The target is holo-[acyl-carrier-protein] synthase from Clostridia.

Target sequence: MIIGVGVDTVEISRIEQSIQIEHFIHSVFTEGEIKNEHGNRAEYYATRFACKEAVFKALNRKLDFRTIETLNHEDGSPYVVNRYDVKNILISITTEAGLATAFCVIEN

Starting antibody Fv, numbered sequentially along each chain: VH: QVQLQQPGAELVKPGASVKLSCKASGYNFNDHFMNWVKQRPGQGLEWIGNVYPAFDIINYNEKFKNKATLTVDTSSSTAYMQLSSLTSDDSAFYYCVREGENNPTYWGQGTLVTVSA VL: EIVMTQAAPSVPVTPGESVSISCRSSKSYVDSDAINLINWFLQRPGQSPQLLIYRVSNRASGVPDRFSGSGSETAFTLRTSRVEAEDVGVYYCMQLDGSSVTFGSGTKLELK

This is the structural model for those sequences.
């Protein structure tokens, strides 16, 4: 049963500016997400930022950013490490026209 | 030129609250963390917390989570820290500190808060 | 939670001496992506702290080249090769860990 949905869009250029600051990176992203960095750096972090916001909206709760960890399966698809009392947390991400968008569905 | 302007002193009574200000100039206020640091006379430095204004990201040292409230006013490039339920243990210098990647860390001159009956 | 330890609370010096100040972190950074967020500050009497060294070993702009930093894992050192009178004050190490900042207890350089 779907119990929440969330969507978020963020400008990649805003994230590109912010990730020049080490404290921003460490305040928002987990060590696992930093080690998982791949592809275009600004796009990577922008999609992960958008994922965290989408999860917060789907949970209808604002949490500390580092409590949401997003990684990749071997096939490259993204996932959220499920540390919540829910059955599934599903995400999808995309970038287009300088924006990163993330969508989240929570099932119980 | 980066400047962080803080009032020099605040005299307050036990049990009251005080709101300290830090007016920033000479850089893009939204794109840098503003930190707050406590120093009791003759003692070391304690980090209280920070704010990243562009995304309203706020972090607290757990020790100060119920003592301090951090806010910013981006239209005036001013950071604020409210200290509540003041006791003599809160008598200290309070610095605002801007930091950033490969940029110099800039310290305000500090506000001396004195809690006295 | 991290603890940053500066074992020597004070170090007496005479001008021209070489001095080392130590700082030890309770958390190892060996397996972090080589990001060592250790900074050093000098607080001269009556002044706010001044950045000397960032990311373990990088001198901040305007800092004399007699100052250097080194270290790895949990042990970090600030060195000044020829102490001058203006170098007197309290030296703090600082570590950024996740969303937190932790200062060391401080080491005071004082004239003999």

All structures and binding effects here come from computation, not measurement.

## Step 1: A hydroxyl

Heavy-chain Y52 hydrogen-bonds to target S18 and rests against S18, I21 and F24. True or false: swapping Y to F at position 52 weakens binding?

False; predicted binding barely shifts, and the starting antibody remains the working design. F52 keeps target S18 and F24, suggesting that the hydrogen bond and I21 contact add little.

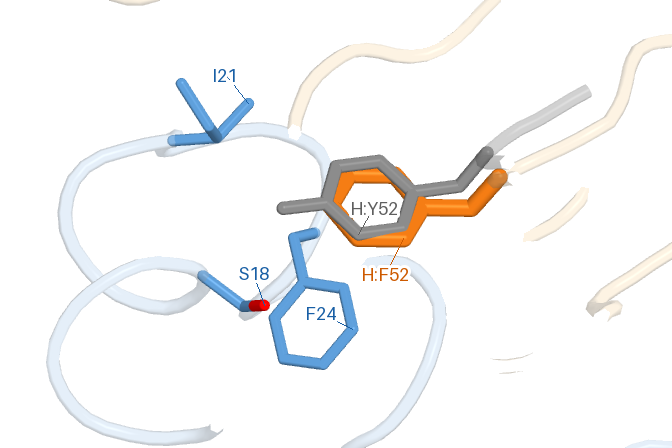
Heavy-chain Y to F at position 52, old side chain gray and new orange, with target S18, I21 and F24 in blue. Each close-up shows one of several predicted models, with close polar atoms joined by dashes; a bond that most other predictions lack is treated as absent in the text.

## Step 2: Beside a histidine

Light-chain L96 lies against target H23. Which direction does affinity move with L to S at position 96?

Downward, in the prediction, so leucine stays. Serine hydrogen-bonds to target H23, while light-chain I35 and L37 gain contacts with target H26 and H23, respectively. These apparently cannot replace leucine's nonpolar surface.

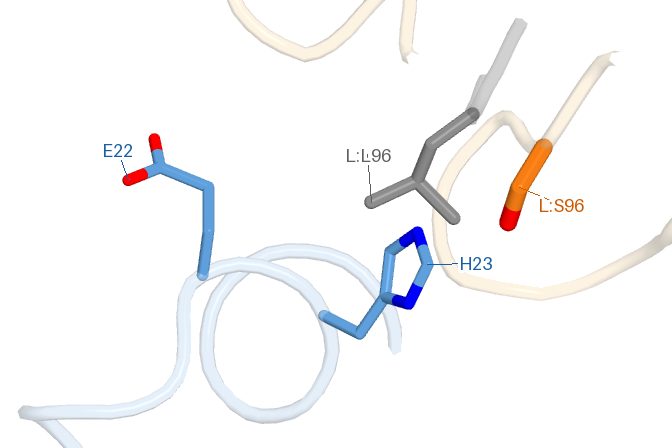
Light-chain L to S at position 96, with target E22 and H23.

## Step 3: Across the loops

Heavy-chain E101 touches target Q20 and I21 and hydrogen-bonds to the E22 backbone. Light-chain I35 meets target E22, while light-chain G98 grazes target H23, H26, S27 and R66. Is heavy-chain E to L at position 101, with light-chain I to N at position 35 and G to Y at position 98, worth pursuing?

No, it is predicted to bind far worse and is dropped. L101 touches target I21, E22 and H23. Y98 meets target H26, E31 and R66, its backbone bonding to H23. N35 has no stable contact. Losing the original grip on target E22 may matter, but no swap can be singled out.

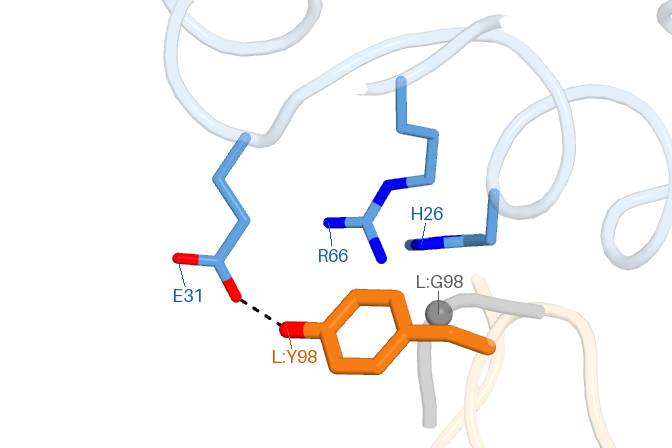
Light-chain G to Y at position 98, with target H26, E31 and R66.

## Step 4: Two phenylalanines

Heavy-chain F33 sits against target H23 and F24, and heavy-chain F55 against target R14, I15, F24 and F49. True or false: F to V at position 33 with F to H at position 55 weakens binding?

True, predicted binding falls sharply, and both phenylalanines stay. The variant cannot be placed reliably, so its contacts are unknown. Smaller valine and more polar histidine plausibly cover this largely hydrophobic patch less well.

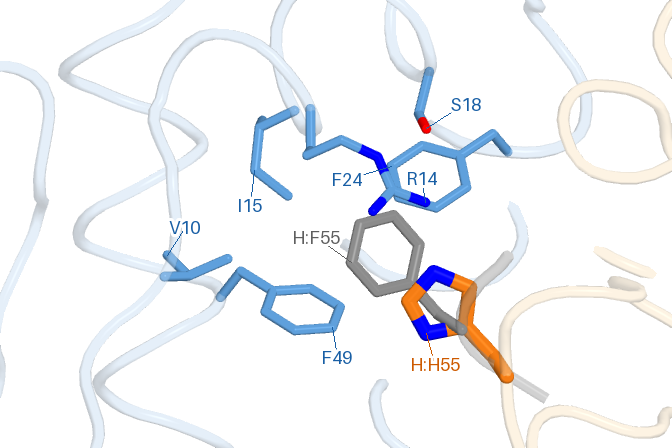
Heavy-chain F to H at position 55, laid onto the earlier design's pose, with target R14, I15, F24 and F49.

## Step 5: Neighbors in CDR-H1

Heavy-chain H32 has no lasting target contact, while adjacent F33 touches target H23 and F24. Which way does affinity move with H to F at position 32 and F to E at position 33?

Steeply downward, as computed, and neither swap is kept. Again there is no trustworthy pose. Putting a charge beside target F24 is a likely cost, though position 32 could contribute.

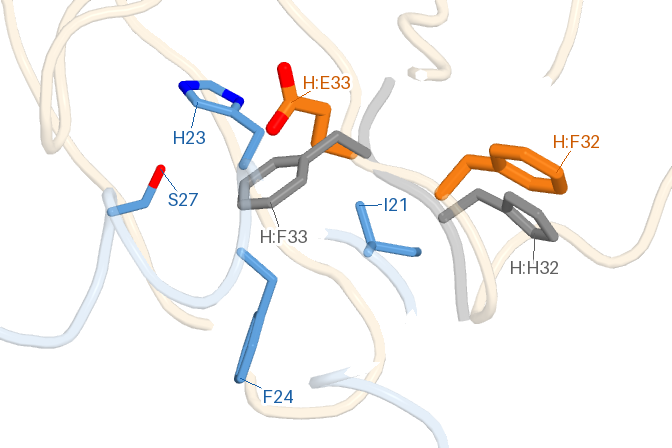
Heavy-chain H to F at position 32 and F to E at position 33, with target I21, H23 and F24.

## Step 6: An acid in CDR-H2

Heavy-chain Y52 contacts target S18, I21 and F24. Is Y to D at position 52 worth pursuing?

No, modelled binding is far worse, so tyrosine stays. D52 only brushes target F24, the pose shifts, and light-chain I35 loses target E22. Since phenylalanine is tolerated here, the ring appears to be what counts.

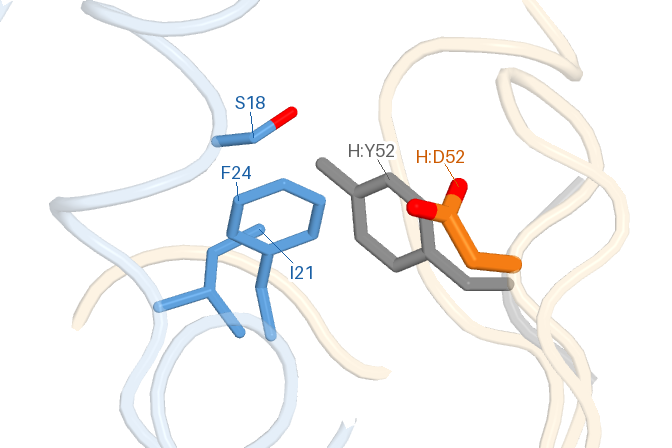
Heavy-chain Y to D at position 52, with target S18, I21 and F24.

## Step 7: Charges in the CDR3 loops

Heavy-chain E101 touches target Q20 and I21 and bonds to the E22 backbone; light-chain D97 has no steady target partner. True or false: E to K at position 101 with D to Y at position 97 weakens binding?

False, predicted binding strengthens, and this becomes the working design. K101 keeps target Q20 and I21 without the hydrogen bond, Y97 makes no lasting contact, and heavy-chain F55 gains target V10. The contacts offer no clear explanation, though less negative charge near target E22 may help.

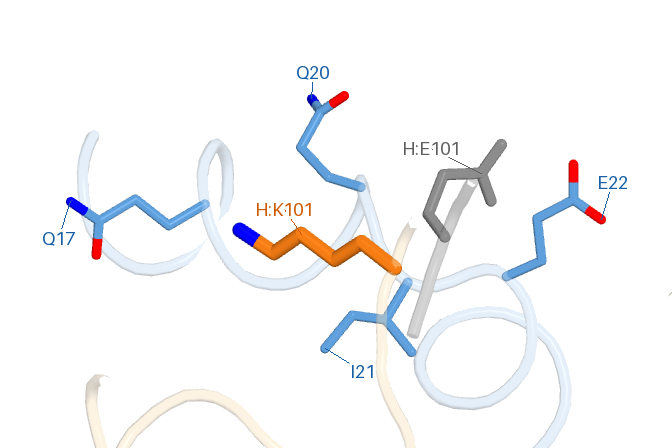
Heavy-chain E to K at position 101, with target Q20, I21 and E22.

## Step 8: Beside an arginine

Heavy-chain A54 just grazes target R14. Where does affinity go with A to E at position 54?

Upward, by prediction, and the swap joins the working design. E54 forms a salt bridge and a backbone hydrogen bond with target R14. Pairing opposite charges likely explains the gain.

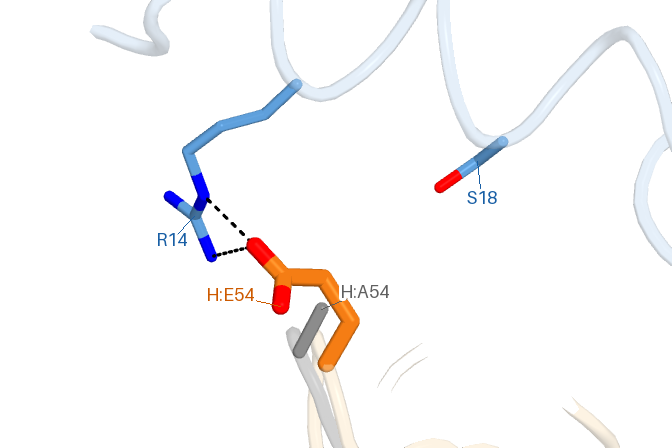
Heavy-chain A to E at position 54, with target R14 and S18.

## Step 9: Redistributing bulk

Heavy-chain D31 skims target Q17 and I21, heavy-chain E54 pairs with target R14, and heavy-chain K101 touches target I21. Is combining D to Y at position 31, E to G at position 54 and K to A at position 101 worthwhile?

Not for binding, which is predicted to stay about level; the working design stands. G54 lacks the salt bridge but keeps the backbone bond, and A101 scarcely reaches the target. Y31 lies against target R14 and Q17, perhaps offsetting those losses.

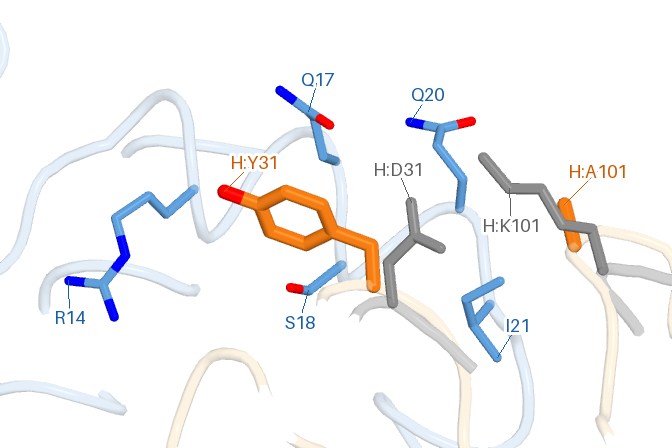
Heavy-chain D to Y at position 31 and K to A at position 101, with target R14, Q17, Q20 and I21.

## Step 10: Rings and a threonine

Heavy-chain Y52 contacts target S18 and F24, heavy-chain E54 pairs with target R14, and light-chain S99 brushes target H26, S27, D64 and R66. True or false: Y to F at position 52, E to F at position 54 and S to T at position 99 together weaken binding?

True, computed binding weakens, and the set is dropped. F52 keeps only target F24, F54 leans on target R14, and T99 meets target S27. Losing E54's polar interactions is a plausible cause, even though heavy-chain D31 now forms a salt bridge with target R14.

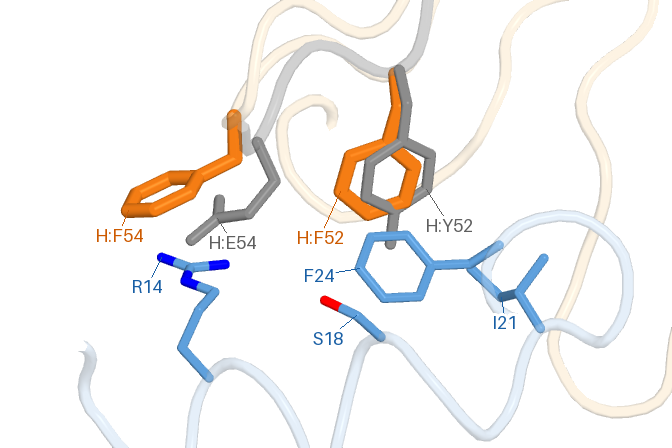
Heavy-chain Y to F at position 52 and E to F at position 54, with target R14, S18 and F24.

## Step 11: Center and periphery

Heavy-chain H32 and N103 lack steady target contacts, while heavy-chain Y52 bonds to target S18 and touches F24. Which direction does affinity take with H to Y at position 32, Y to F at position 52 and N to G at position 103?

Upward, in the model, and all three enter the working design. F52 rests on target S18 and F24, Y32 grazes target I21, and G103 has no stable contact. Heavy-chain D31 and F33 gain target Q17 and I21, respectively. Since F52 alone is neutral in step 1, the other swaps may help indirectly by adjusting the loops.

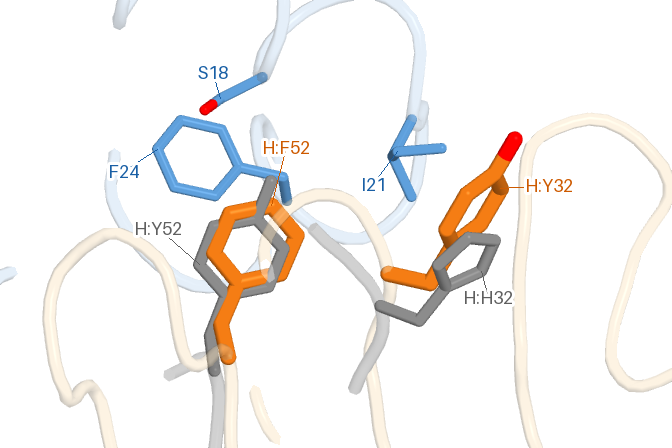
Heavy-chain H to Y at position 32 and Y to F at position 52, with target S18, I21 and F24.

## Step 12: Two glutamates

Heavy-chain E54 pairs with target R14, and heavy-chain E99 touches and hydrogen-bonds to target H23. Is E to R at position 54 with E to D at position 99 worth pursuing?

No, it is expected to bind far worse, so both glutamates stay. D99 preserves the interactions with target H23, but R54 puts a positive charge beside target R14, which heavy-chain F55 no longer touches. Repulsion is the likeliest cause, although the swaps are not tested separately.

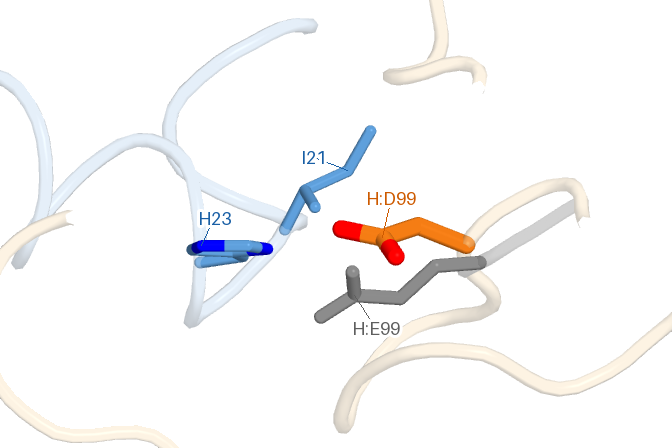
Heavy-chain E to D at position 99, with target I21 and H23.

## Step 13: Branched side chains

Heavy-chain E54 and F55 both engage target R14, with F55 also covering target I15, F24 and F49. True or false: E to V at position 54 with F to I at position 55 weakens binding?

True, by a large predicted margin, and both are discarded. V54 touches target R14 without either polar interaction, and I55 keeps only target F24 and F49. These losses probably outweigh a new hydrogen bond between light-chain S32 and target E31.

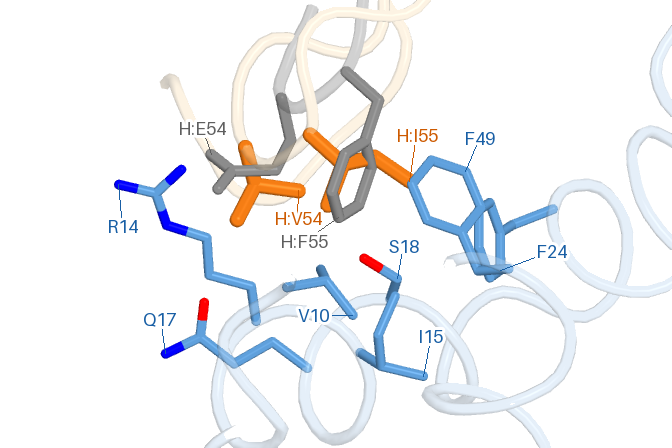
Heavy-chain E to V at position 54 and F to I at position 55, with target R14, I15, F24 and F49.

## Step 14: Aromatic or aliphatic

Heavy-chain F33 covers target I21, H23 and F24; heavy-chain F55 covers target R14, I15, F24 and F49; light-chain S32 has no regular contact. Where does affinity move with F to I at position 33, F to V at position 55 and light-chain S to D at position 32?

Downward, as predicted, leaving the working design unchanged. I33 loses target F24, and V55 loses target R14 and I15, suggesting that smaller hydrophobic groups underfill the site. D32 has no steady contact, but light-chain D31 now sits near target E31, possibly adding repulsion.

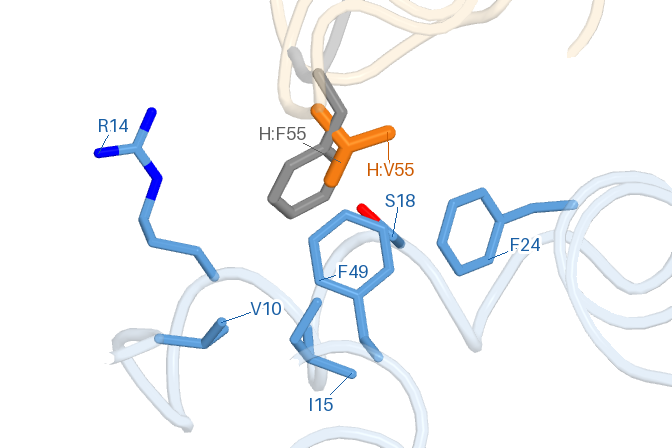
Heavy-chain F to V at position 55, with target R14, I15, F24 and F49.

## Step 15: Tyrosines and an amide

Heavy-chain F52 touches target S18 and F24, light-chain S99 meets target S27, and light-chain S100 skims target H23. Is combining F to Y at position 52, S to N at position 99 and S to Y at position 100 worthwhile?

No, predicted binding is worse, and none is kept. Y52 bonds to target S18 and N99 to target D64, while Y100 hardly reaches target H23. Heavy-chain D31 and F33 lose the contacts gained in step 11, which may cost more than the new hydrogen bonds return.

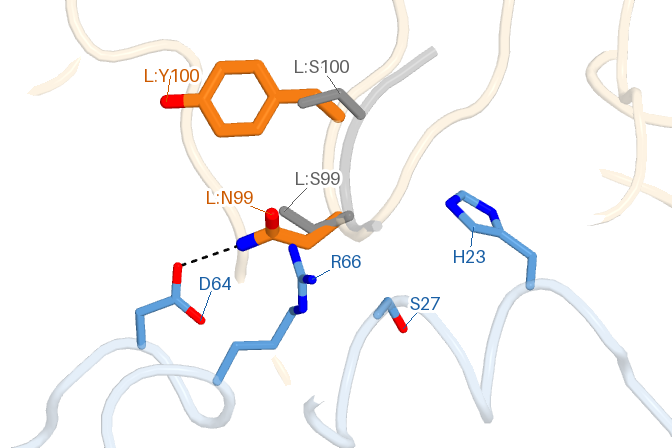
Light-chain S to N at position 99 and S to Y at position 100, with target H23, S27 and D64.

## What the predictions favor

The best design comes from step 11 and is predicted to bind far better than the start. It carries heavy-chain Y32, F52, E54, K101 and G103, plus light-chain Y97.

Final sequence: VH: QVQLQQPGAELVKPGASVKLSCKASGYNFNDYFMNWVKQRPGQGLEWIGNVFPEFDIINYNEKFKNKATLTVDTSSSTAYMQLSSLTSDDSAFYYCVREGKNGPTYWGQGTLVTVSA VL: EIVMTQAAPSVPVTPGESVSISCRSSKSYVDSDAINLINWFLQRPGQSPQLLIYRVSNRASGVPDRFSGSGSETAFTLRTSRVEAEDVGVYYCMQLYGSSVTFGSGTKLELK

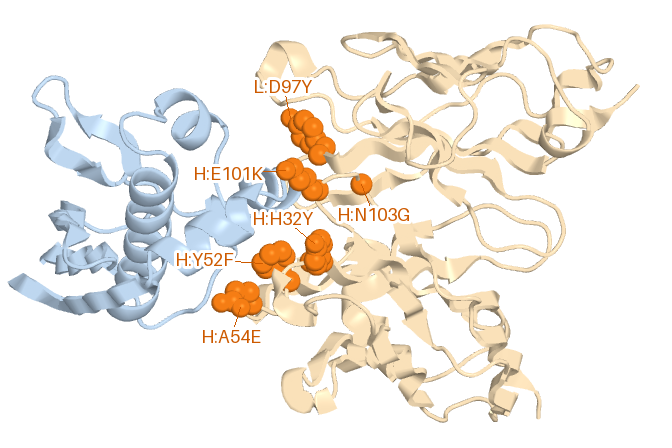
The final complex, target pale blue and binder pale orange, with side chains that differ from the start as orange spheres.

The predictions favor aromatic rings around target F24: phenylalanine at heavy-chain positions 33 and 55, and phenylalanine or tyrosine at 52. They favor glutamate at heavy-chain position 54, facing target R14, and leucine at light-chain position 96, against target H23, to which heavy-chain E99 also hydrogen-bonds. Heavy-chain Y32, K101 and G103 and light-chain Y97 are supported only in combination, as is the case for keeping heavy-chain F33 and F55.

They argue against shrinking or charging the aromatic cluster, placing positive charge opposite target R14, and trading nonpolar contact for an extra hydrogen bond.